User: How does this starting nanobody sit on its target, a Fis family transcriptional regulator from Pseudoalteromonas?

Target: MTKTEKRLDKVIRVALTQACELAKEHVHEFSWLTHTADLKKLPQSLKVSCYCKELPITAEQTQLISSLIIKELSAKDLTINVKAISFLKE

Starting design: EVQLVESGGGVVQPGGSLRLSCAASGFTFSIIWMYWYRQAAGIERELIASINTGDGTLYVDSVKGRFTISRDNSENTMYLQMNSLRAEDTGLYYCAALRISDDEWGKWYWGQGTLVTVSS

Folding the sequences together gives this model.
């Protein structure tokens, strides 16, 4: 990876780690998340998978978790499409 | 331009009540998710409550049963009713909106904040 790509990779991981911790704090059903990204094709390539202890979760809970992900990424000048955030059974 | 303007902050005694309002303008048709955040001195902004475009709400544990979020979509206004206020509720209260465009990209908008001081 280039120096710029290494920085982007770290920034994404930092943002999503924070979003994950906040989601665990506020939504008991949320467990953890993973992401995939082609660093050369951001922001469109960024996808996040949220793993929950049980499904379905409420619309309020999906809205909150999604908002935390979007907020932490935007604090780093990164964006994600709402449809690229998925919710899966653990 | 989306704008959010908070009002209703003030000084209140412990156990008292306040009602905050957030007037929103400049919206285009999309999904708008709305939130209250607060910031105590020396601390990062923290989420308090959220409301979806319908009636669905979510509260953090520290305010459950004391605070009520609501919205009036016909007036583009969100409210936060705060009851049984405590000293630890003191802080700057922000209205926030996450607007989802037709292409499903989210953008955050923040108000300027309204100050709530809970002291005897």
């Amino acid at each position: 990876m280039t120096k710029t790509e290494k920085r982007l990779d770290k920034v994404i991981r930092v943002a999503l780690t924070q979003a994950c911790e906040l989601a665990k704090e506020h939504v008991h059903e949320f467990s953890w998340l993973t992401h995939t990204a082609d660093l050369k094709k951001l922001p469109q390539s960024l996808k996040v998978s949220c793993y929950c202890k049980e499904l379905p979760i409420t619309a309020e809970q999906t809205q909150l978790i999604s908002s935390l992900i979007i907020k932490e990424l935007s604090a780093k000048d990164l964006t994600i499409n709402v449809k690229a955030i998925s919710f899966l059974k653990e | 331009e989306v704008q959010l303007v908070e009002s209703g902050g003030g000084v209140v005694q412990p156990g008292g009540s306040l009602r905050l309002s957030c007037a929103a303008s400049g919206f285009t048709f999309s999904i708008i998710w709305m939130y209250w955040y607060r910031q105590a001195a020396g601390i990062e902004r923290e989420l308090i409550a959220s409301i979806n475009t319908g009636d669905g709400t979510l509260y953090v544990d520290s305010v459950k049963g004391r605070f009520t979020i609501s919205r009036d979509n016909s007036e583009n206004t969100m409210y936060l009713q705060m009851n049984s206020l405590r000293a630890e509720d003191t802080g700057l209260y922000y209205c926030a909106a996450l607007r989802i465009s037709d292409d499903e990209w989210g953008k955050w908008y923040w108000g300027q904040g309204t100050l709530v001081t809970v002291s005897s």

Advisor: All structures and binding outcomes here are computed, not measured. Numbering runs sequentially along each chain, without an antibody scheme.

The nanobody lays CDR1, CDR2 and several framework residues against the target's helical stretch from Glu60 to Lys71. CDR3 touches that stretch too, and reaches the target's Thr79 to Lys83 segment, along with Pro43 and Gln44. This design is the first reference.

User: What does D103R do in CDR3?

Advisor: Asp103 hydrogen-bonds through its backbone to target Asn81. The change is a large predicted loss. No reliable pose emerges, though reversing the charge may unsettle the loop.

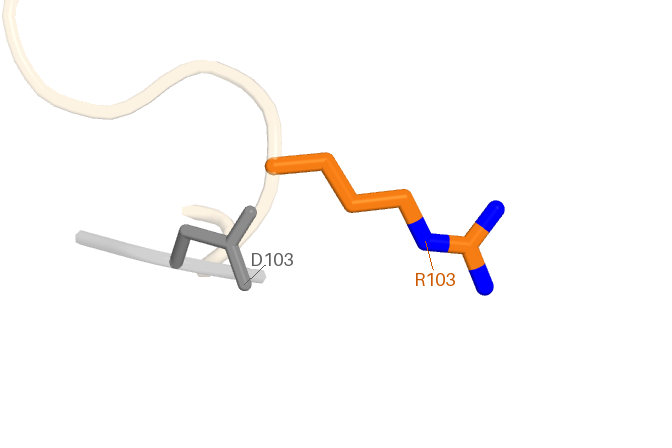
D103R is overlaid on the reference pose, old side chain gray and new orange, with no target residue (otherwise blue) near enough to draw. In every panel, a dashed line is a polar contact in that particular model; the text goes by what most predictions agree on, which may be fewer bonds.

User: And D103N?

Advisor: It replaces the same aspartate, bonded to target Asn81, and is expected to hurt. Its placement is uncertain, but asparagine is similar in size, so the negative charge may matter.

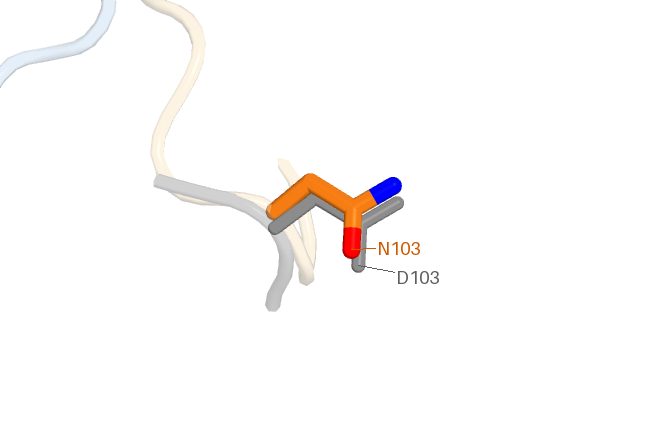
D103N is shown with no target residue in drawing range.

User: What about E104V, next door?

Advisor: Glu104 pairs backbone to backbone with target Val82, and rests against target Lys83, forming a salt bridge. Predicted affinity decreases sharply, with no dependable pose. Branched valine may resist the backbone shape needed here.

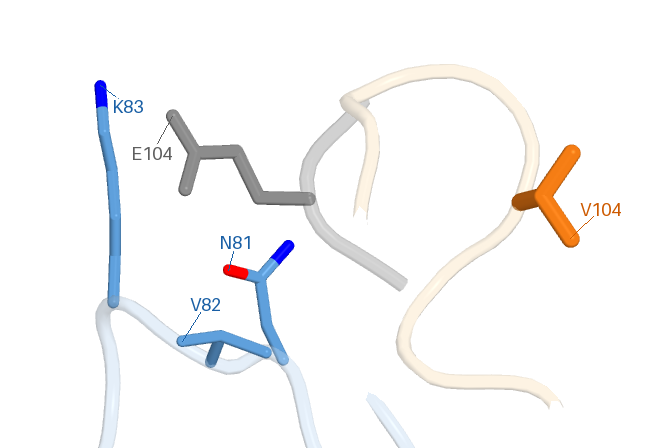
E104V is overlaid on the reference pose beside target Asn81, Val82 and Lys83.

User: How do Y35L and W108H fare together?

Advisor: Tyr35 in CDR1 hydrogen-bonds to target Ser67, while Trp108 in CDR3 covers target Ser67, Ile70 and Lys71. The variant is predicted to bind far worse and cannot be placed reliably. Both side chains shrink, probably covering less of the helix, but their effects cannot be separated.

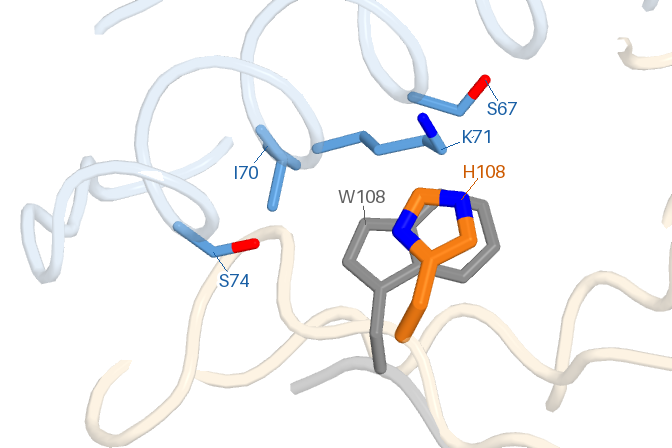
W108H is overlaid near target Ser67, Ile70, Lys71 and Ser74.

User: And N52D with D103Y?

Advisor: Asn52 in CDR2 grazes target Ala59, Glu60 and Gln63, and Asp103 bonds to target Asn81. The pair brings a large predicted loss and no trustworthy pose. An acid near Glu60, the removal of Asp103, or both could be responsible.

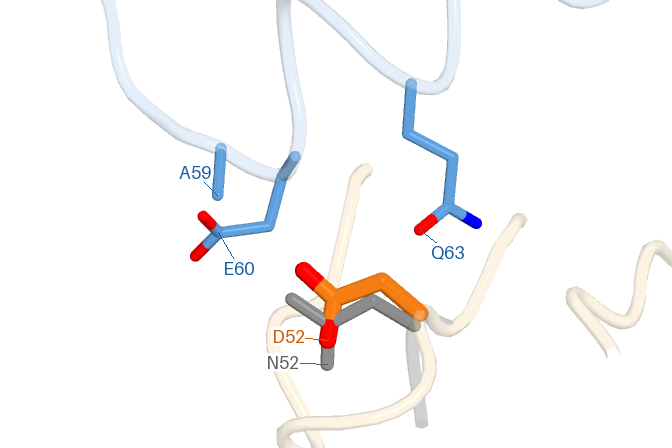
N52D is overlaid near target Ala59, Glu60 and Gln63.

User: What happens with W105D and W108S?

Advisor: Trp105 in CDR3 nestles against target Pro43, Gln44, Thr79, Ile80 and Asn81, while Trp108 lies on the helix. This variant is expected to hurt greatly. Its pose is unresolved, plausibly because small polar groups cannot replace two broad rings.

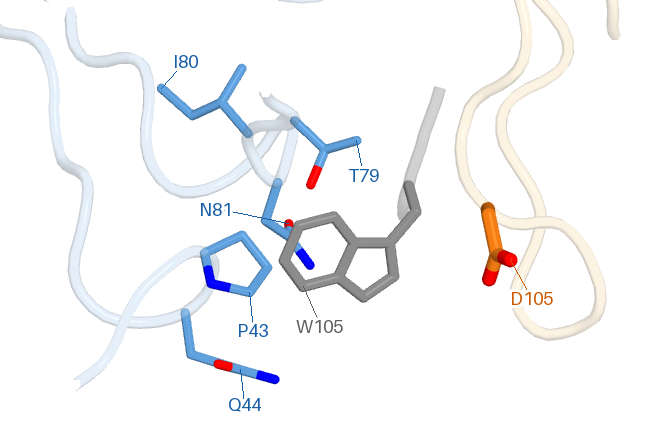
W105D is overlaid among target Pro43, Gln44 and Thr79 to Asn81.

User: How about T57S with L98Y?

Advisor: Thr57 in CDR2 brushes target Glu60, and Leu98 in CDR3 sits against target Ser67 and Ile70. Predicted affinity decreases steeply. No firm pose shows why, and this pair alone cannot tell which change matters.

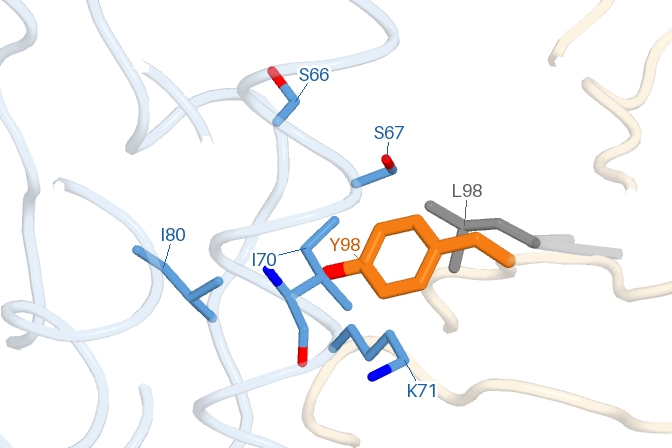
L98Y is overlaid near target Ser66, Ser67, Ile70, Lys71 and Ile80.

User: And W105L with G106I?

Advisor: Trp105 spans the target patch around Pro43 and Ile80, while Gly106 skims target Ile70, Ile80 and Val82. The predicted loss is large, and the placement uncertain. Leucine may cover too little, or isoleucine may crowd the loop.

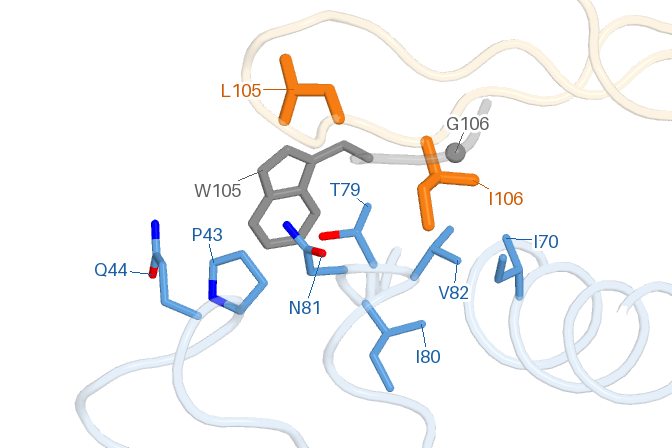
W105L and G106I are overlaid near target Pro43, Gln44, Ile70 and Thr79 to Val82.

User: What does T57S do alone?

Advisor: Thr57 has only its light contact with target Glu60. The change is a predicted gain, and this variant becomes the reference. Serine, a methyl group smaller, touches Glu60 just as lightly, so the contacts do not explain the result.

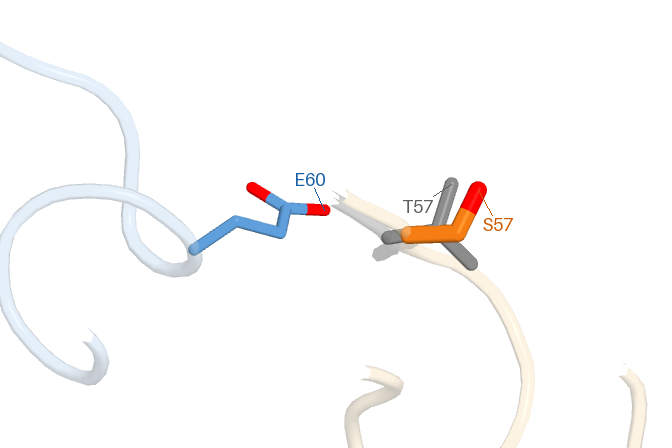
T57S is shown beside target Glu60.

User: What about E104G?

Advisor: In this reference, Glu104 bonds to the backbone of target Val82 and leans on target Lys83. Predicted affinity increases greatly, and the change is carried forward with T57S. Glycine keeps the backbone bond and gives up the side-chain contact. Its flexibility may let the loop adopt a shape that glutamate and valine suit less well.

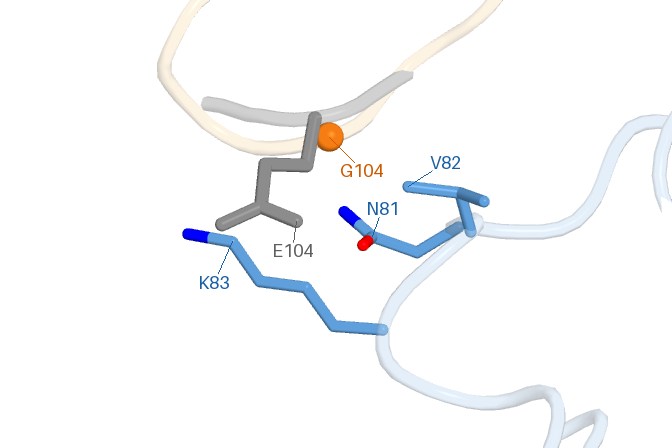
E104G is shown with target Asn81, Val82 and Lys83.

User: And L98Y as the only change to that reference?

Advisor: Leu98 rests on target Ser67 and Ile70. The variant is predicted to bind much worse. Tyrosine retains only the Ile70 contact, suggesting that its longer, rigid ring fits poorly against the helix.

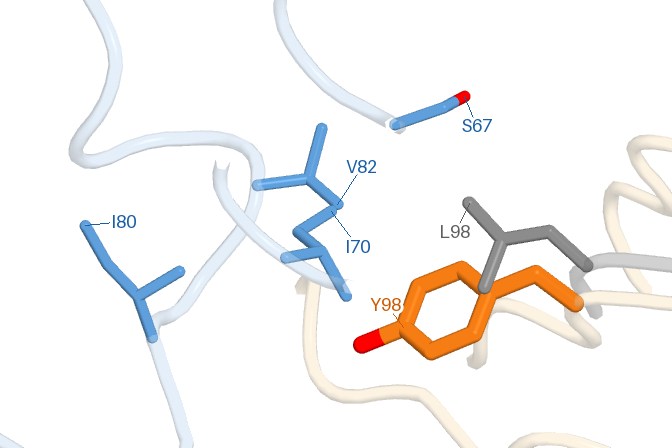
L98Y is shown with target Ser67, Ile70, Ile80 and Val82.

User: How do Y35I and N52H compare?

Advisor: Tyr35 lies against target Ser67 and hydrogen-bonds to it, while Asn52 grazes target Glu60 and Gln63. Together the changes give a large predicted loss. His52 presses on both its neighbours and bonds to Gln63, and binder Trp33 now meets Ser67, but Ile35 hardly reaches it. Losing tyrosine's ring and hydroxyl may outweigh the additions, though neither change is isolated.

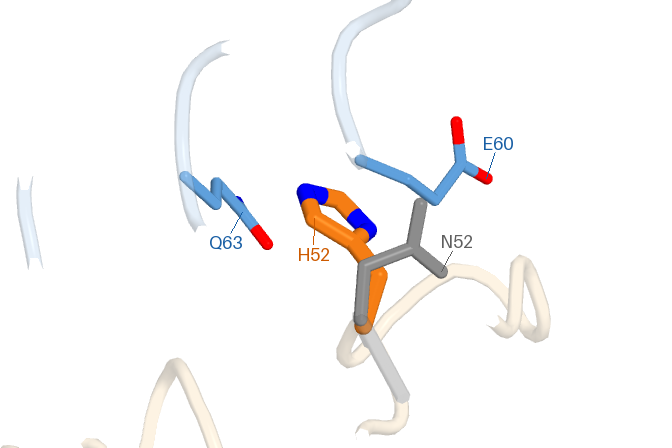
N52H is shown with target Glu60 and Gln63.

User: What about N52Q?

Advisor: Asn52 again starts in faint contact with target Glu60 and Gln63. Predicted affinity is essentially unchanged, so the reference stays. The longer glutamine meets both more fully, which suggests that added contact alone is not enough here.

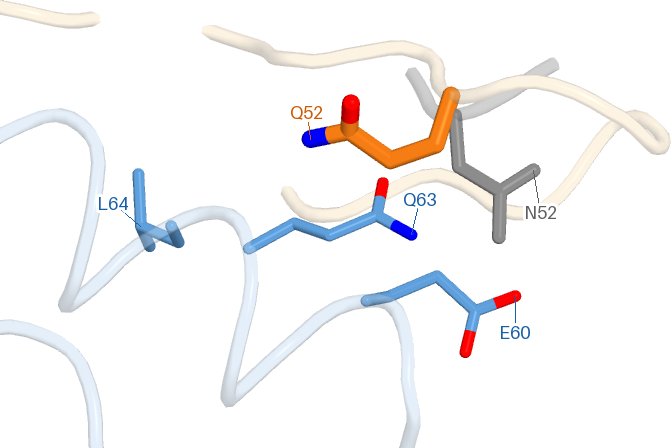
N52Q is shown with target Glu60, Gln63 and Leu64.

User: And W105A?

Advisor: Trp105 contacts target Pro43, Gln44 and Thr79 to Asn81. The change is expected to hurt. Alanine keeps only a glancing contact with Asn81, probably leaving the patch uncovered.

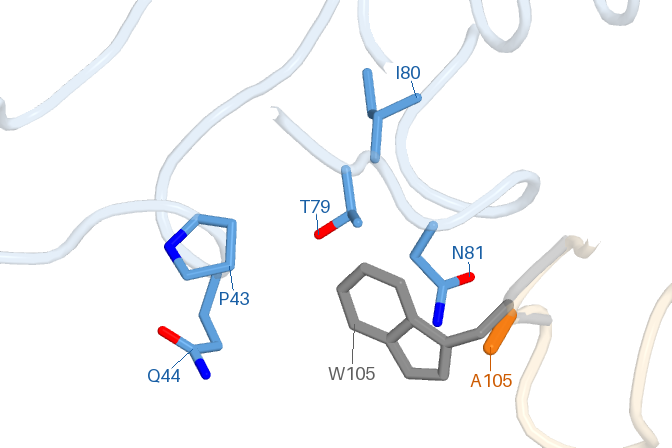
W105A is shown with target Pro43, Gln44 and Thr79 to Asn81.

User: What does W108E do?

Advisor: Trp108 now lies against target Ser67 and Lys71. Predicted affinity decreases sharply. Glutamate forms a salt bridge with Lys71 and a hydrogen bond to target Ser74, but leaves Ser67. Binder Leu47 also loses target Leu64, and binder Leu58 loses target Gln61. The ring may help seat the wider interface in a way these polar bonds cannot.

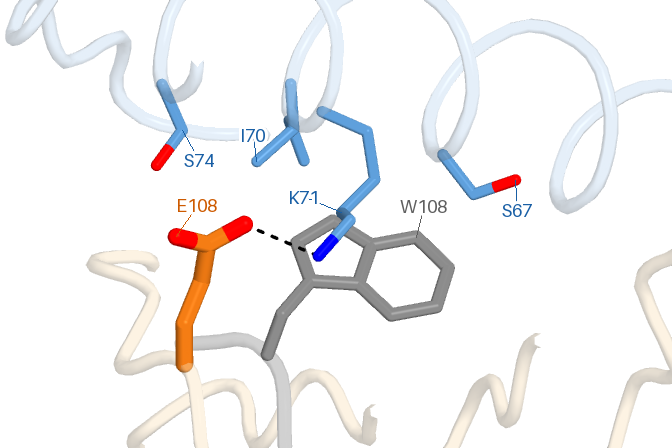
W108E is shown with target Ser67, Ile70, Lys71 and Ser74.

User: How about W105S?

Advisor: Trp105 bridges target Pro43 and Gln44 and the Thr79 to Asn81 loop. This is a large predicted loss. Like alanine, serine merely brushes Asn81, so lost packing is the likely cause. The contacts do not explain why serine costs more.

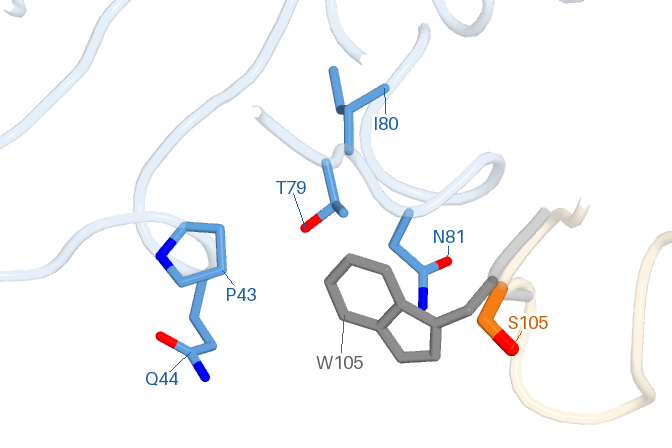
W105S is shown with target Pro43, Gln44 and Thr79 to Asn81.

User: And I32L with N52S?

Advisor: Ile32 in CDR1 has no consistent target contact, and Asn52 skims target Glu60 and Gln63. The variant is predicted to bind better and becomes the reference. Leu32 still has no consistent contact, while Ser52 settles against Glu60. Binder Thr53 gains hydrogen bonds to Gln63, and binder Tyr35 bonds to that residue's backbone. The smaller serine may let its neighbours approach, but Leu32 could contribute indirectly.

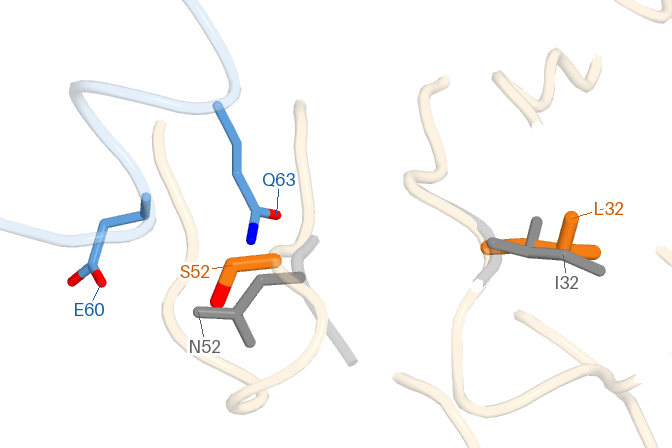
N52S and I32L are shown with target Glu60 and Gln63.

User: Which design ranks best overall?

Advisor: The variant carrying I32L, N52S, T57S and E104G does. It is predicted to bind far better than the start, with a confidently modelled interface.

Final design: EVQLVESGGGVVQPGGSLRLSCAASGFTFSILWMYWYRQAAGIERELIASISTGDGSLYVDSVKGRFTISRDNSENTMYLQMNSLRAEDTGLYYCAALRISDDGWGKWYWGQGTLVTVSS

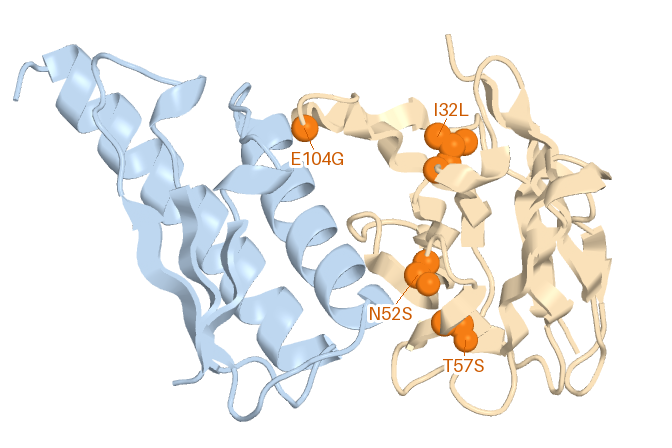
The final complex shows the target in pale blue and the binder in pale orange, with changed side chains as orange spheres.

User: What does this target want from a binder?

Advisor: The predictions favor broad aromatic side chains at two binder positions: Trp105 on the target patch around Pro43 and Ile80, and Trp108 on target Ser67 and Lys71. Along that helix they prefer leucine to tyrosine at binder position 98. Binder Tyr35 supplies both packing and hydrogen bonds, although it changes only in paired variants.

Against target Asn81 to Lys83, CDR3 relies largely on backbone hydrogen bonds, with aspartate favored at 103 and flexible glycine at 104. Near target Glu60, small serines suit binder positions 57 and 52, the latter alongside Leu32.

The predictions argue against shrinking either tryptophan, replacing Asp103, or putting valine at 104, and against trading aromatic packing for a new salt bridge or hydrogen bond.